# Nanobody substitutions against holo-[acyl-carrier-protein] synthase

The target is holo-[acyl-carrier-protein] synthase from Verrucomicrobiota.

Target sequence: MDAISLPFKGPVLGIGVDIVSVSRIRELIERQGERFLNRVYTKAELEYCSKFKDPSERFAARFAAKEAVAKAFSTGIGEHLNWTSVGVVSGERGQPEVELDEKGKLLLYQVGGEHVAISLSHTEDSAIAFAVVVG

Starting nanobody, numbered sequentially along the chain: EVQLVESGGGLVQPGRSLTLSCAASGFTVSTAHLGWYRQAPGKQRELVAAISRTNTFIADSVKGRFTISRDNAKNSIYLQMNSLRPEDTALYYCARRRRIGGMMQPDVWGQGTQVTVSS

Every structure and binding outcome here comes from computation, with no experimental measurement behind it.

## Design 1: F57Y

Phe57, in the binder's CDR2, rests against Leu106 in a target helix. Compared with the starting sequence, F57Y is predicted to leave affinity about the same. Tyr57 keeps the leucine contact, and its added hydroxyl finds no apparent partner. The starting sequence remains the parent sequence, on which the next substitution is made.

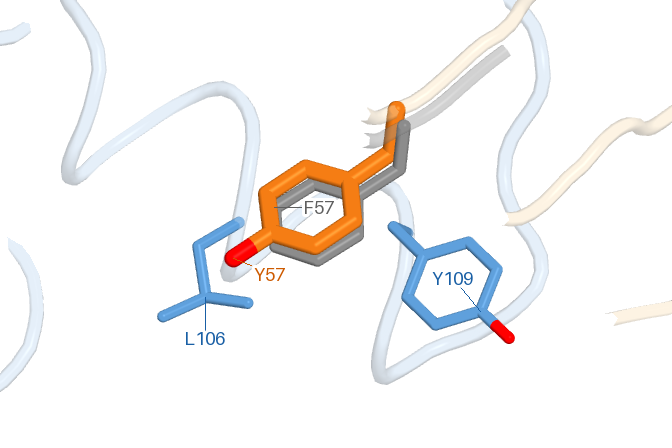
F57Y beside target Leu106 and Tyr109, with the old side chain in gray, the new one in orange and target residues in blue. The close-ups each come from a single predicted structure, whose polar contacts are dashed; the description keeps to bonds found in a majority of the models.

## Design 2: H33F

His33, in the binder's CDR1, lies against Gly112 in a target loop. For the H33F variant, we'd expect stronger binding than the parent sequence's. Phe33 covers target Tyr109, Gly112, Gly113 and Glu114. Glycines leave the backbone exposed, and a flat, nonpolar ring of this size probably fits well over it.

Elsewhere, binder Thr54 and Arg97 gain hydrogen bonds to the target backbone, while binder Arg53 and Asn55 give up some contacts. H33F is carried forward.

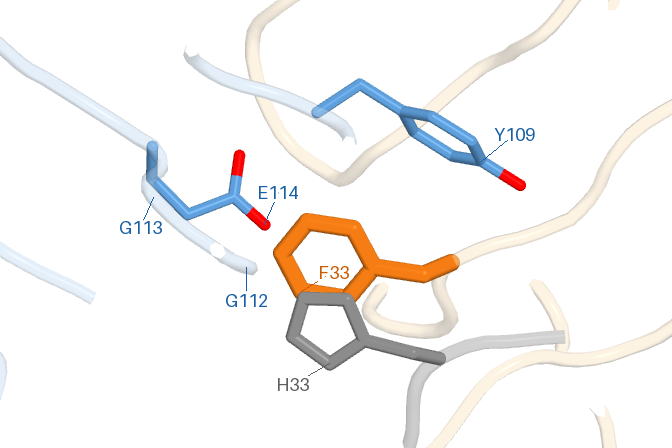
H33F with target Tyr109, Gly112, Gly113 and Glu114.

## Design 3: R99L

Arg99, in the binder's CDR3, hydrogen-bonds to the backbone of target Val111. Modelled in the complex, the R99L variant appears to bind more weakly than the parent sequence. Leu99 makes no lasting contact with the target, probably because it has neither arginine's reach nor its side-chain hydrogen-bond donors. Arg99 stays.

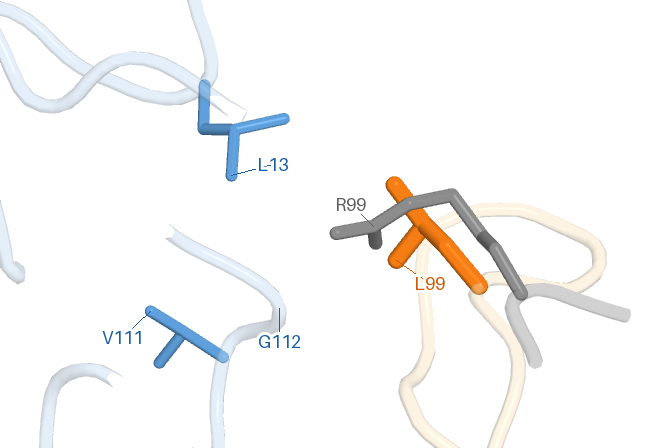
R99L near target Leu13, Val111 and Gly112.

## Design 4: A50T

Ala50, in the binder's CDR2, sets its methyl group against target Tyr109. Once A50T is made, the predicted interaction is weakened. Thr50 still meets that tyrosine, but binder Phe33 loses contact with target Tyr109 and Gly113. The branched side chain may crowd the ring out of place, and gains elsewhere, including a salt bridge from binder Lys63 to target Glu102, do not appear to compensate. Ala50 is kept.

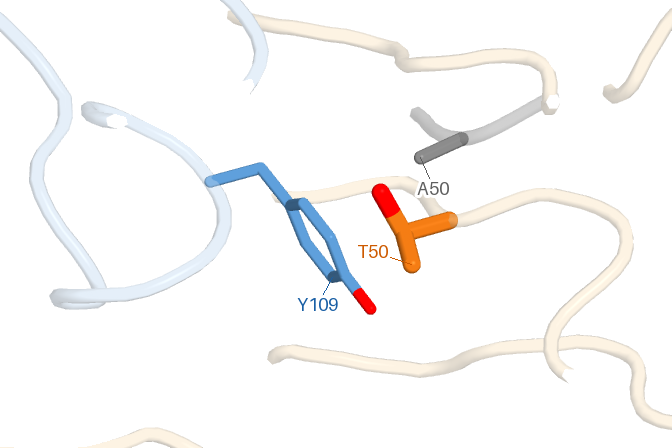
A50T beside target Tyr109.

## Design 5: S52H

Ser52, in the binder's CDR2, hydrogen-bonds to Glu114 on a target strand. Relative to the parent sequence, the computed effect of S52H is a large reduction in binding. The variant cannot be placed reliably on the target, so its contacts are unknown. A bulky imidazole may not fit where the small hydroxyl meets the carboxylate. The substitution is dropped.

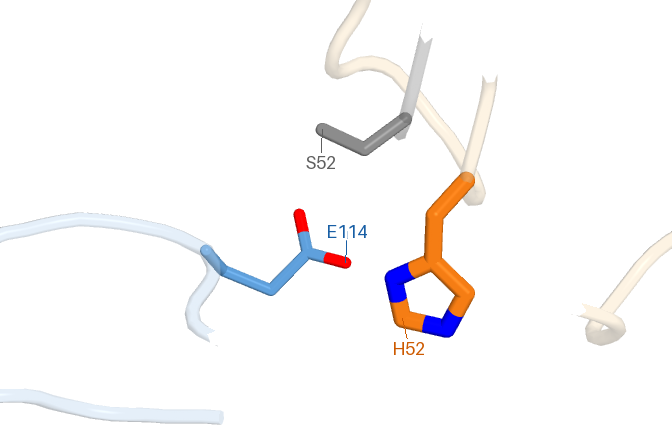
S52H with target Glu114.

## Design 6: M104I

Met104, in the binder's CDR3, lies along target Gln110, Val111 and Gly112, where the helix gives way to a loop. With M104I, predicted binding moves downward. Ile104 retains the valine and glycine contacts but no longer rests on Gln110. Methionine's longer, flexible chain probably follows this surface better than a branched one. The parent sequence is unchanged.

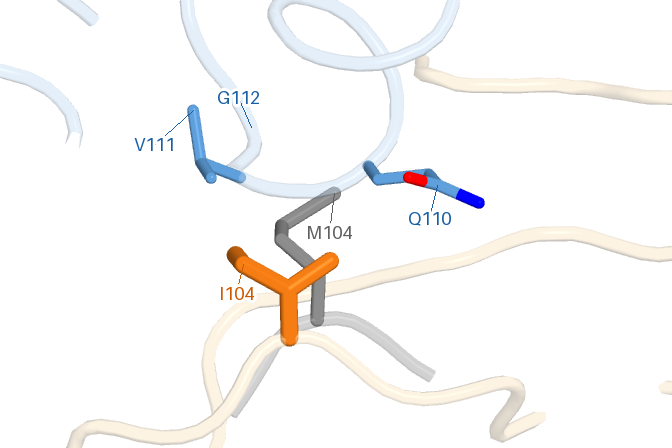
M104I alongside target Gln110, Val111 and Gly112.

## Design 7: F33N

Binder Phe33 spans target Tyr109, Gly112, Gly113 and Glu114. Compared with the parent sequence, F33N is predicted to reduce affinity. Asn33 only grazes the tyrosine and leaves the rest of the patch uncovered, suggesting that a short polar amide cannot supply the ring's packing surface. Phe33 stays.

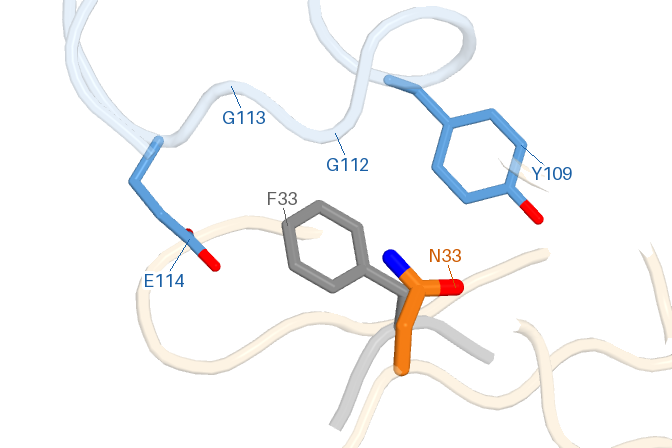
F33N with target Tyr109 and the stretch from Gly112 to Glu114.

## Design 8: F33Q

F33Q puts a flexible amide in place of the binder ring that covers target Tyr109 and Gly112 through Glu114. For this variant, we'd expect weaker binding than the parent sequence's. Gln33 reaches target Tyr109 and Gly112 and hydrogen-bonds to Glu114, but misses Gly113. The new bond probably does not repay the lost ring packing and the cost of stripping water from an amide. F33Q is set aside.

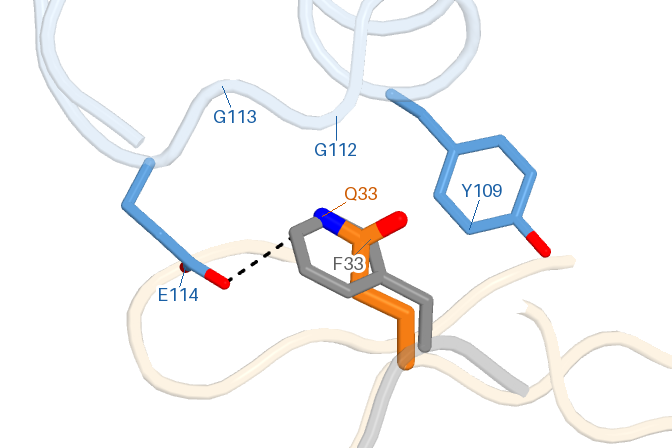
F33Q facing target Tyr109, Gly112, Gly113 and Glu114.

## Design 9: F33Y

F33Y adds a hydroxyl to the binder ring lying over target Tyr109, Gly112, Gly113 and Glu114. In the modelled complex, the variant seems a weaker binder than the parent sequence. Tyr33 hydrogen-bonds to target Glu114 and the Gly112 backbone, while losing the Gly113 contact. Accommodating the hydroxyl may shift the ring from its preferred seat, so extra hydrogen bonds need not be a net gain. Phe33 is retained.

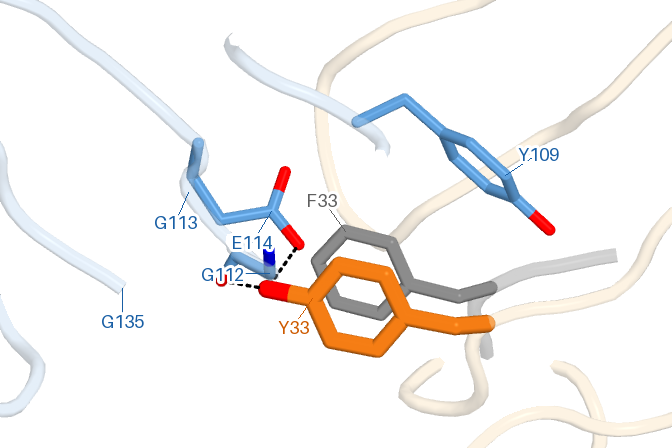
F33Y among target Tyr109, Gly112, Gly113, Glu114 and Gly135.

## Design 10: R53H

Arg53, in the binder's CDR2, hydrogen-bonds to target Glu114 through its own backbone. Once R53H is made, the modelled interaction is undermined. His53 keeps the same bond, so the contacts do not explain the decline. One possibility is that arginine's positive charge helps near the acidic Glu114 even without a direct salt bridge. Arg53 stays.

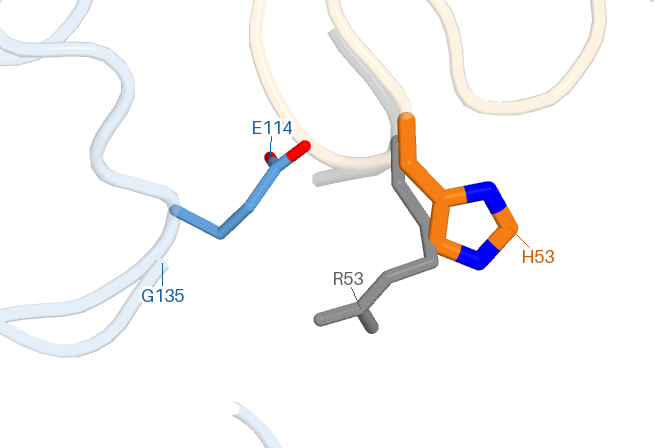
R53H near target Glu114 and Gly135.

## Design 11: F33W

F33W enlarges the binder ring that contacts target Tyr109 and Gly112 through Glu114. Its predicted effect, relative to the parent sequence, is to reduce binding. Trp33 touches the same target residues, but the surrounding bonds change. Binder Thr54 and Arg97 lose their hydrogen bonds to the backbone of target Glu114 and Gln110, respectively, while binder Arg53 and Asn55 regain contacts. The larger indole may nudge the neighboring loops into a less favorable arrangement. F33W is not kept.

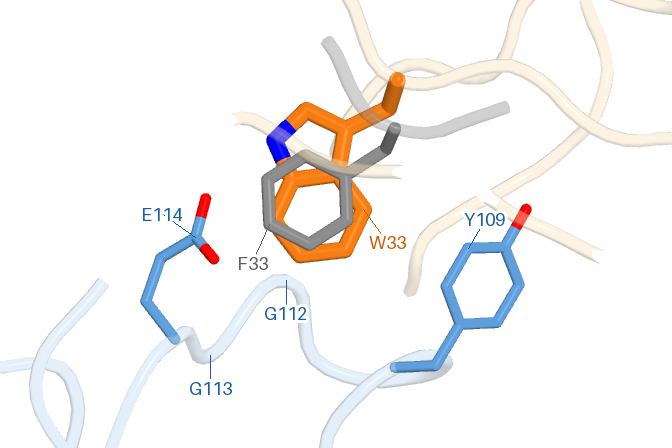
F33W beside target Tyr109, Gly112, Gly113 and Glu114.

## Design 12: G35I

Gly35, in the binder's CDR1, makes only glancing contact with target Tyr109. For G35I, the direction of predicted binding is steeply downward. Ile35 now presses on that tyrosine, but binder framework residue Leu47 loses contact with it, and binder Phe33 comes away from target Gly113. Glycine probably leaves room that the target's ring needs to settle against the nanobody. Gly35 stays.

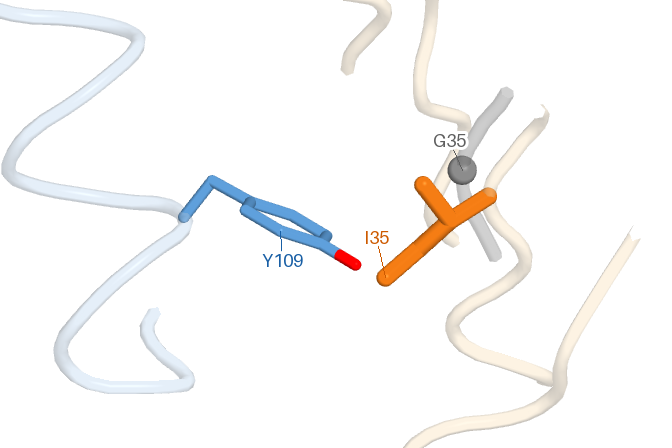
G35I next to target Tyr109.

## Design 13: S52D

The hydroxyl of binder Ser52 hydrogen-bonds to target Glu114. Compared with the parent sequence, S52D is predicted to reduce affinity greatly. No dependable bound arrangement emerges, so there are no new contacts to interpret. Repulsion between neighboring carboxylates is plausible, and together with S52H the result suggests a site suited to a small, neutral hydrogen-bond donor. Ser52 is kept.

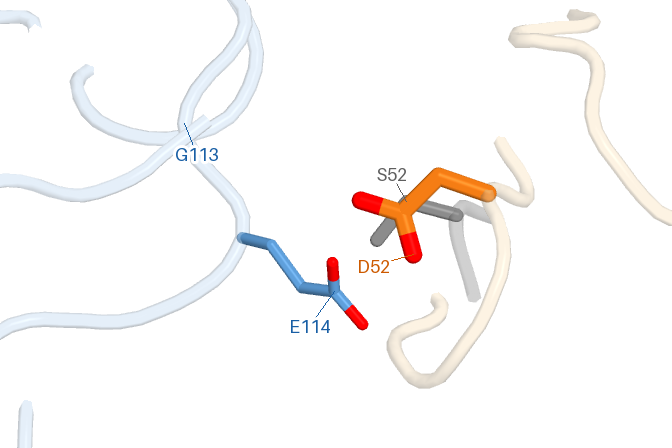
S52D with target Gly113 and Glu114.

## Design 14: T56E

Thr56, in the binder's CDR2, just brushes target Lys105. For the T56E variant, we'd expect binding on par with the parent sequence's. Glu56 is similarly peripheral and forms no salt bridge with the lysine. It probably remains mostly in solvent, where its charge adds little. The parent sequence keeps Thr56.

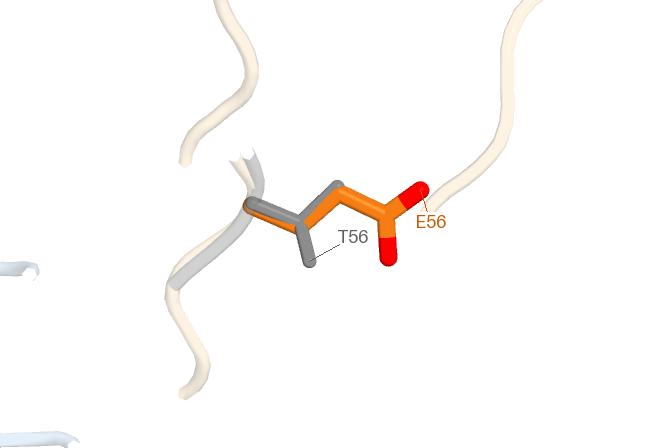
T56E, with no target residue close enough to be drawn.

## Design 15: R53V

Binder Arg53 contributes a backbone hydrogen bond to target Glu114. Modelled with the target, the R53V variant looks like a weaker binder than the parent sequence. Val53 preserves the bond and even adds packing against the glutamate, so the contacts offer no clear cause. As with histidine, losing arginine's positive charge or long reach may be the cost. Arg53 is retained.

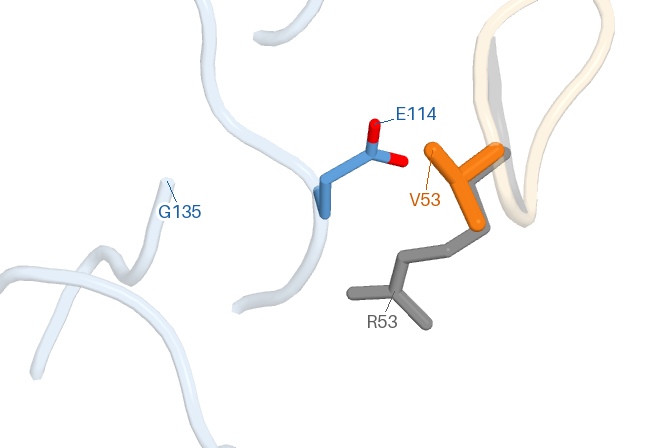
R53V beside target Glu114 and Gly135.

## Design 16: F57Y

In the parent sequence, which now carries H33F, binder Phe57 rests against both Glu102 and Leu106 of the target helix. Once F57Y is made here, the predicted interaction is strengthened. Tyr57 touches the same residues and shows no new hydrogen bond, leaving the gain unexplained by contacts.

The same substitution is neutral in design 1, so its value seems to depend on Phe33, perhaps through a small shift that brings the hydroxyl into more polar surroundings. F57Y is carried forward.

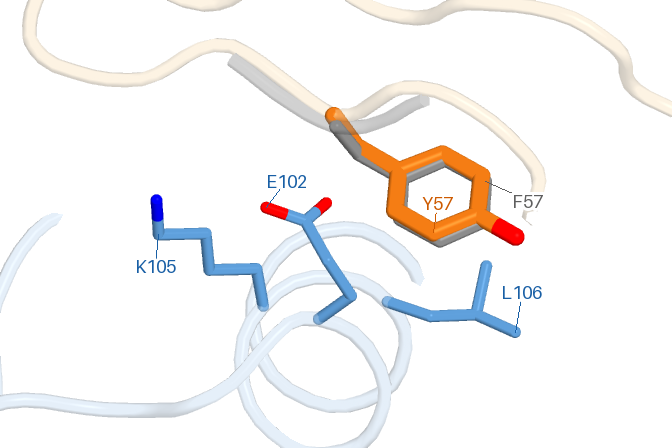
F57Y with target Glu102, Lys105 and Leu106.

## Design 17: R97A

Arg97, in the binder's CDR3, lies against target Tyr109 and hydrogen-bonds to the backbone of target Gln110. Relative to the parent sequence, the computed effect of R97A is to improve binding. Ala97 scarcely reaches the tyrosine, but binder Met103 now settles against target Gln110, and binder Met104 forms a backbone-to-backbone hydrogen bond with that glutamine.

Some packing is lost, between binder Phe33, Leu47 and Met104 and target Gly113, Tyr109 and Val111, respectively. Removing the long, charged side chain may let CDR3 sit well enough on the helix end to outweigh those losses. R97A joins the parent sequence.

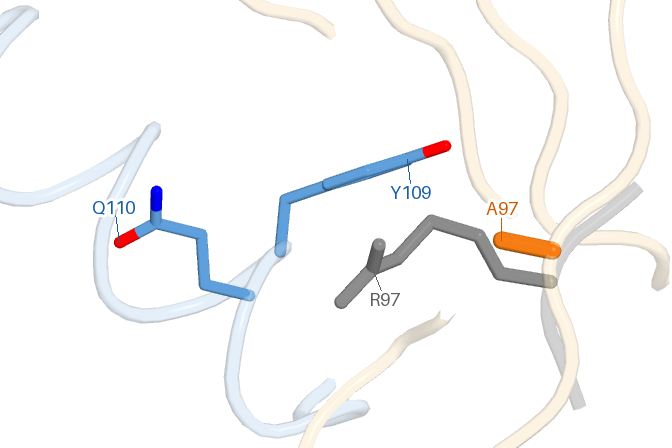
R97A near target Tyr109 and Gln110.

## Design 18: F33L

In the updated parent sequence, binder Phe33 covers target Tyr109, Gly112 and Glu114. With F33L, predicted binding falls sharply. Leu33 holds only the tyrosine contact, and new packing between binder Arg99 and target Leu13 does not rescue it. Hydrophobicity alone seems insufficient here, probably because branched leucine cannot lie across the loop as a flat ring does. Phe33 stays.

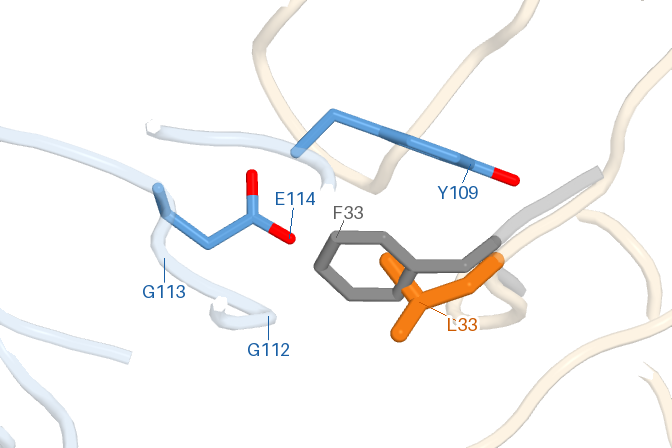
F33L with target Tyr109, Gly112, Gly113 and Glu114.

## The best design

The best design is design 17, which combines H33F, F57Y and R97A. It is predicted to bind far better than the starting sequence, with moderate confidence in the modelled interface.

Its sequence: EVQLVESGGGLVQPGRSLTLSCAASGFTVSTAFLGWYRQAPGKQRELVAAISRTNTYIADSVKGRFTISRDNAKNSIYLQMNSLRPEDTALYYCARARRIGGMMQPDVWGQGTQVTVSS

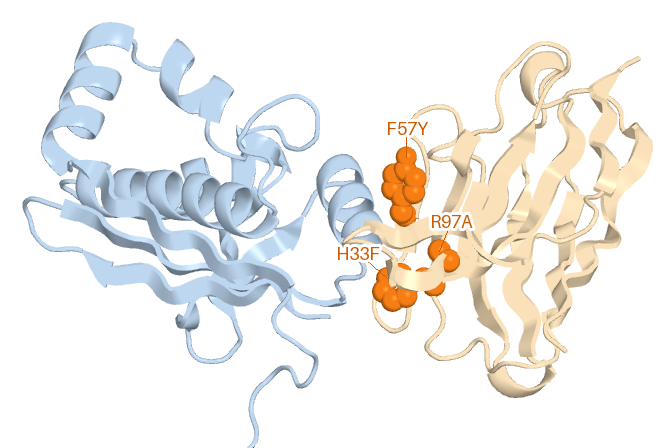
The whole complex, with the target in pale blue, the binder in pale orange and the substituted side chains Phe33, Tyr57 and Ala97 as orange spheres.

## What this target wants from a binder

The predictions favor a binder that covers the target helix from Glu102 to Val111, the glycine loop after it and Glu114 on the adjoining strand. Over Tyr109 and the loop, binder position 33 does best with phenylalanine. Smaller polar side chains, leucine and the other aromatics all fare worse, even when they add hydrogen bonds. Nearby, small residues are favored in the binder: Gly35, Ala50 and Ala97.

Target Glu114 is held by hydrogen bonds from binder Ser52 through Asn55, with a small neutral hydroxyl favored at 52 and arginine at 53. Along the helix, the predictions favor binder Tyr57 once Phe33 is present, Arg99 for its reach to the target backbone, and flexible Met104, which joins binder Met103 against target Gln110.

The changes to avoid, by these predictions, are added bulk around target Tyr109, a large or acidic side chain at binder position 52, and shorter replacements for binder Arg53, Arg99 or Met104. A negative charge at the binder's peripheral position 56 is tolerated but brings no expected gain.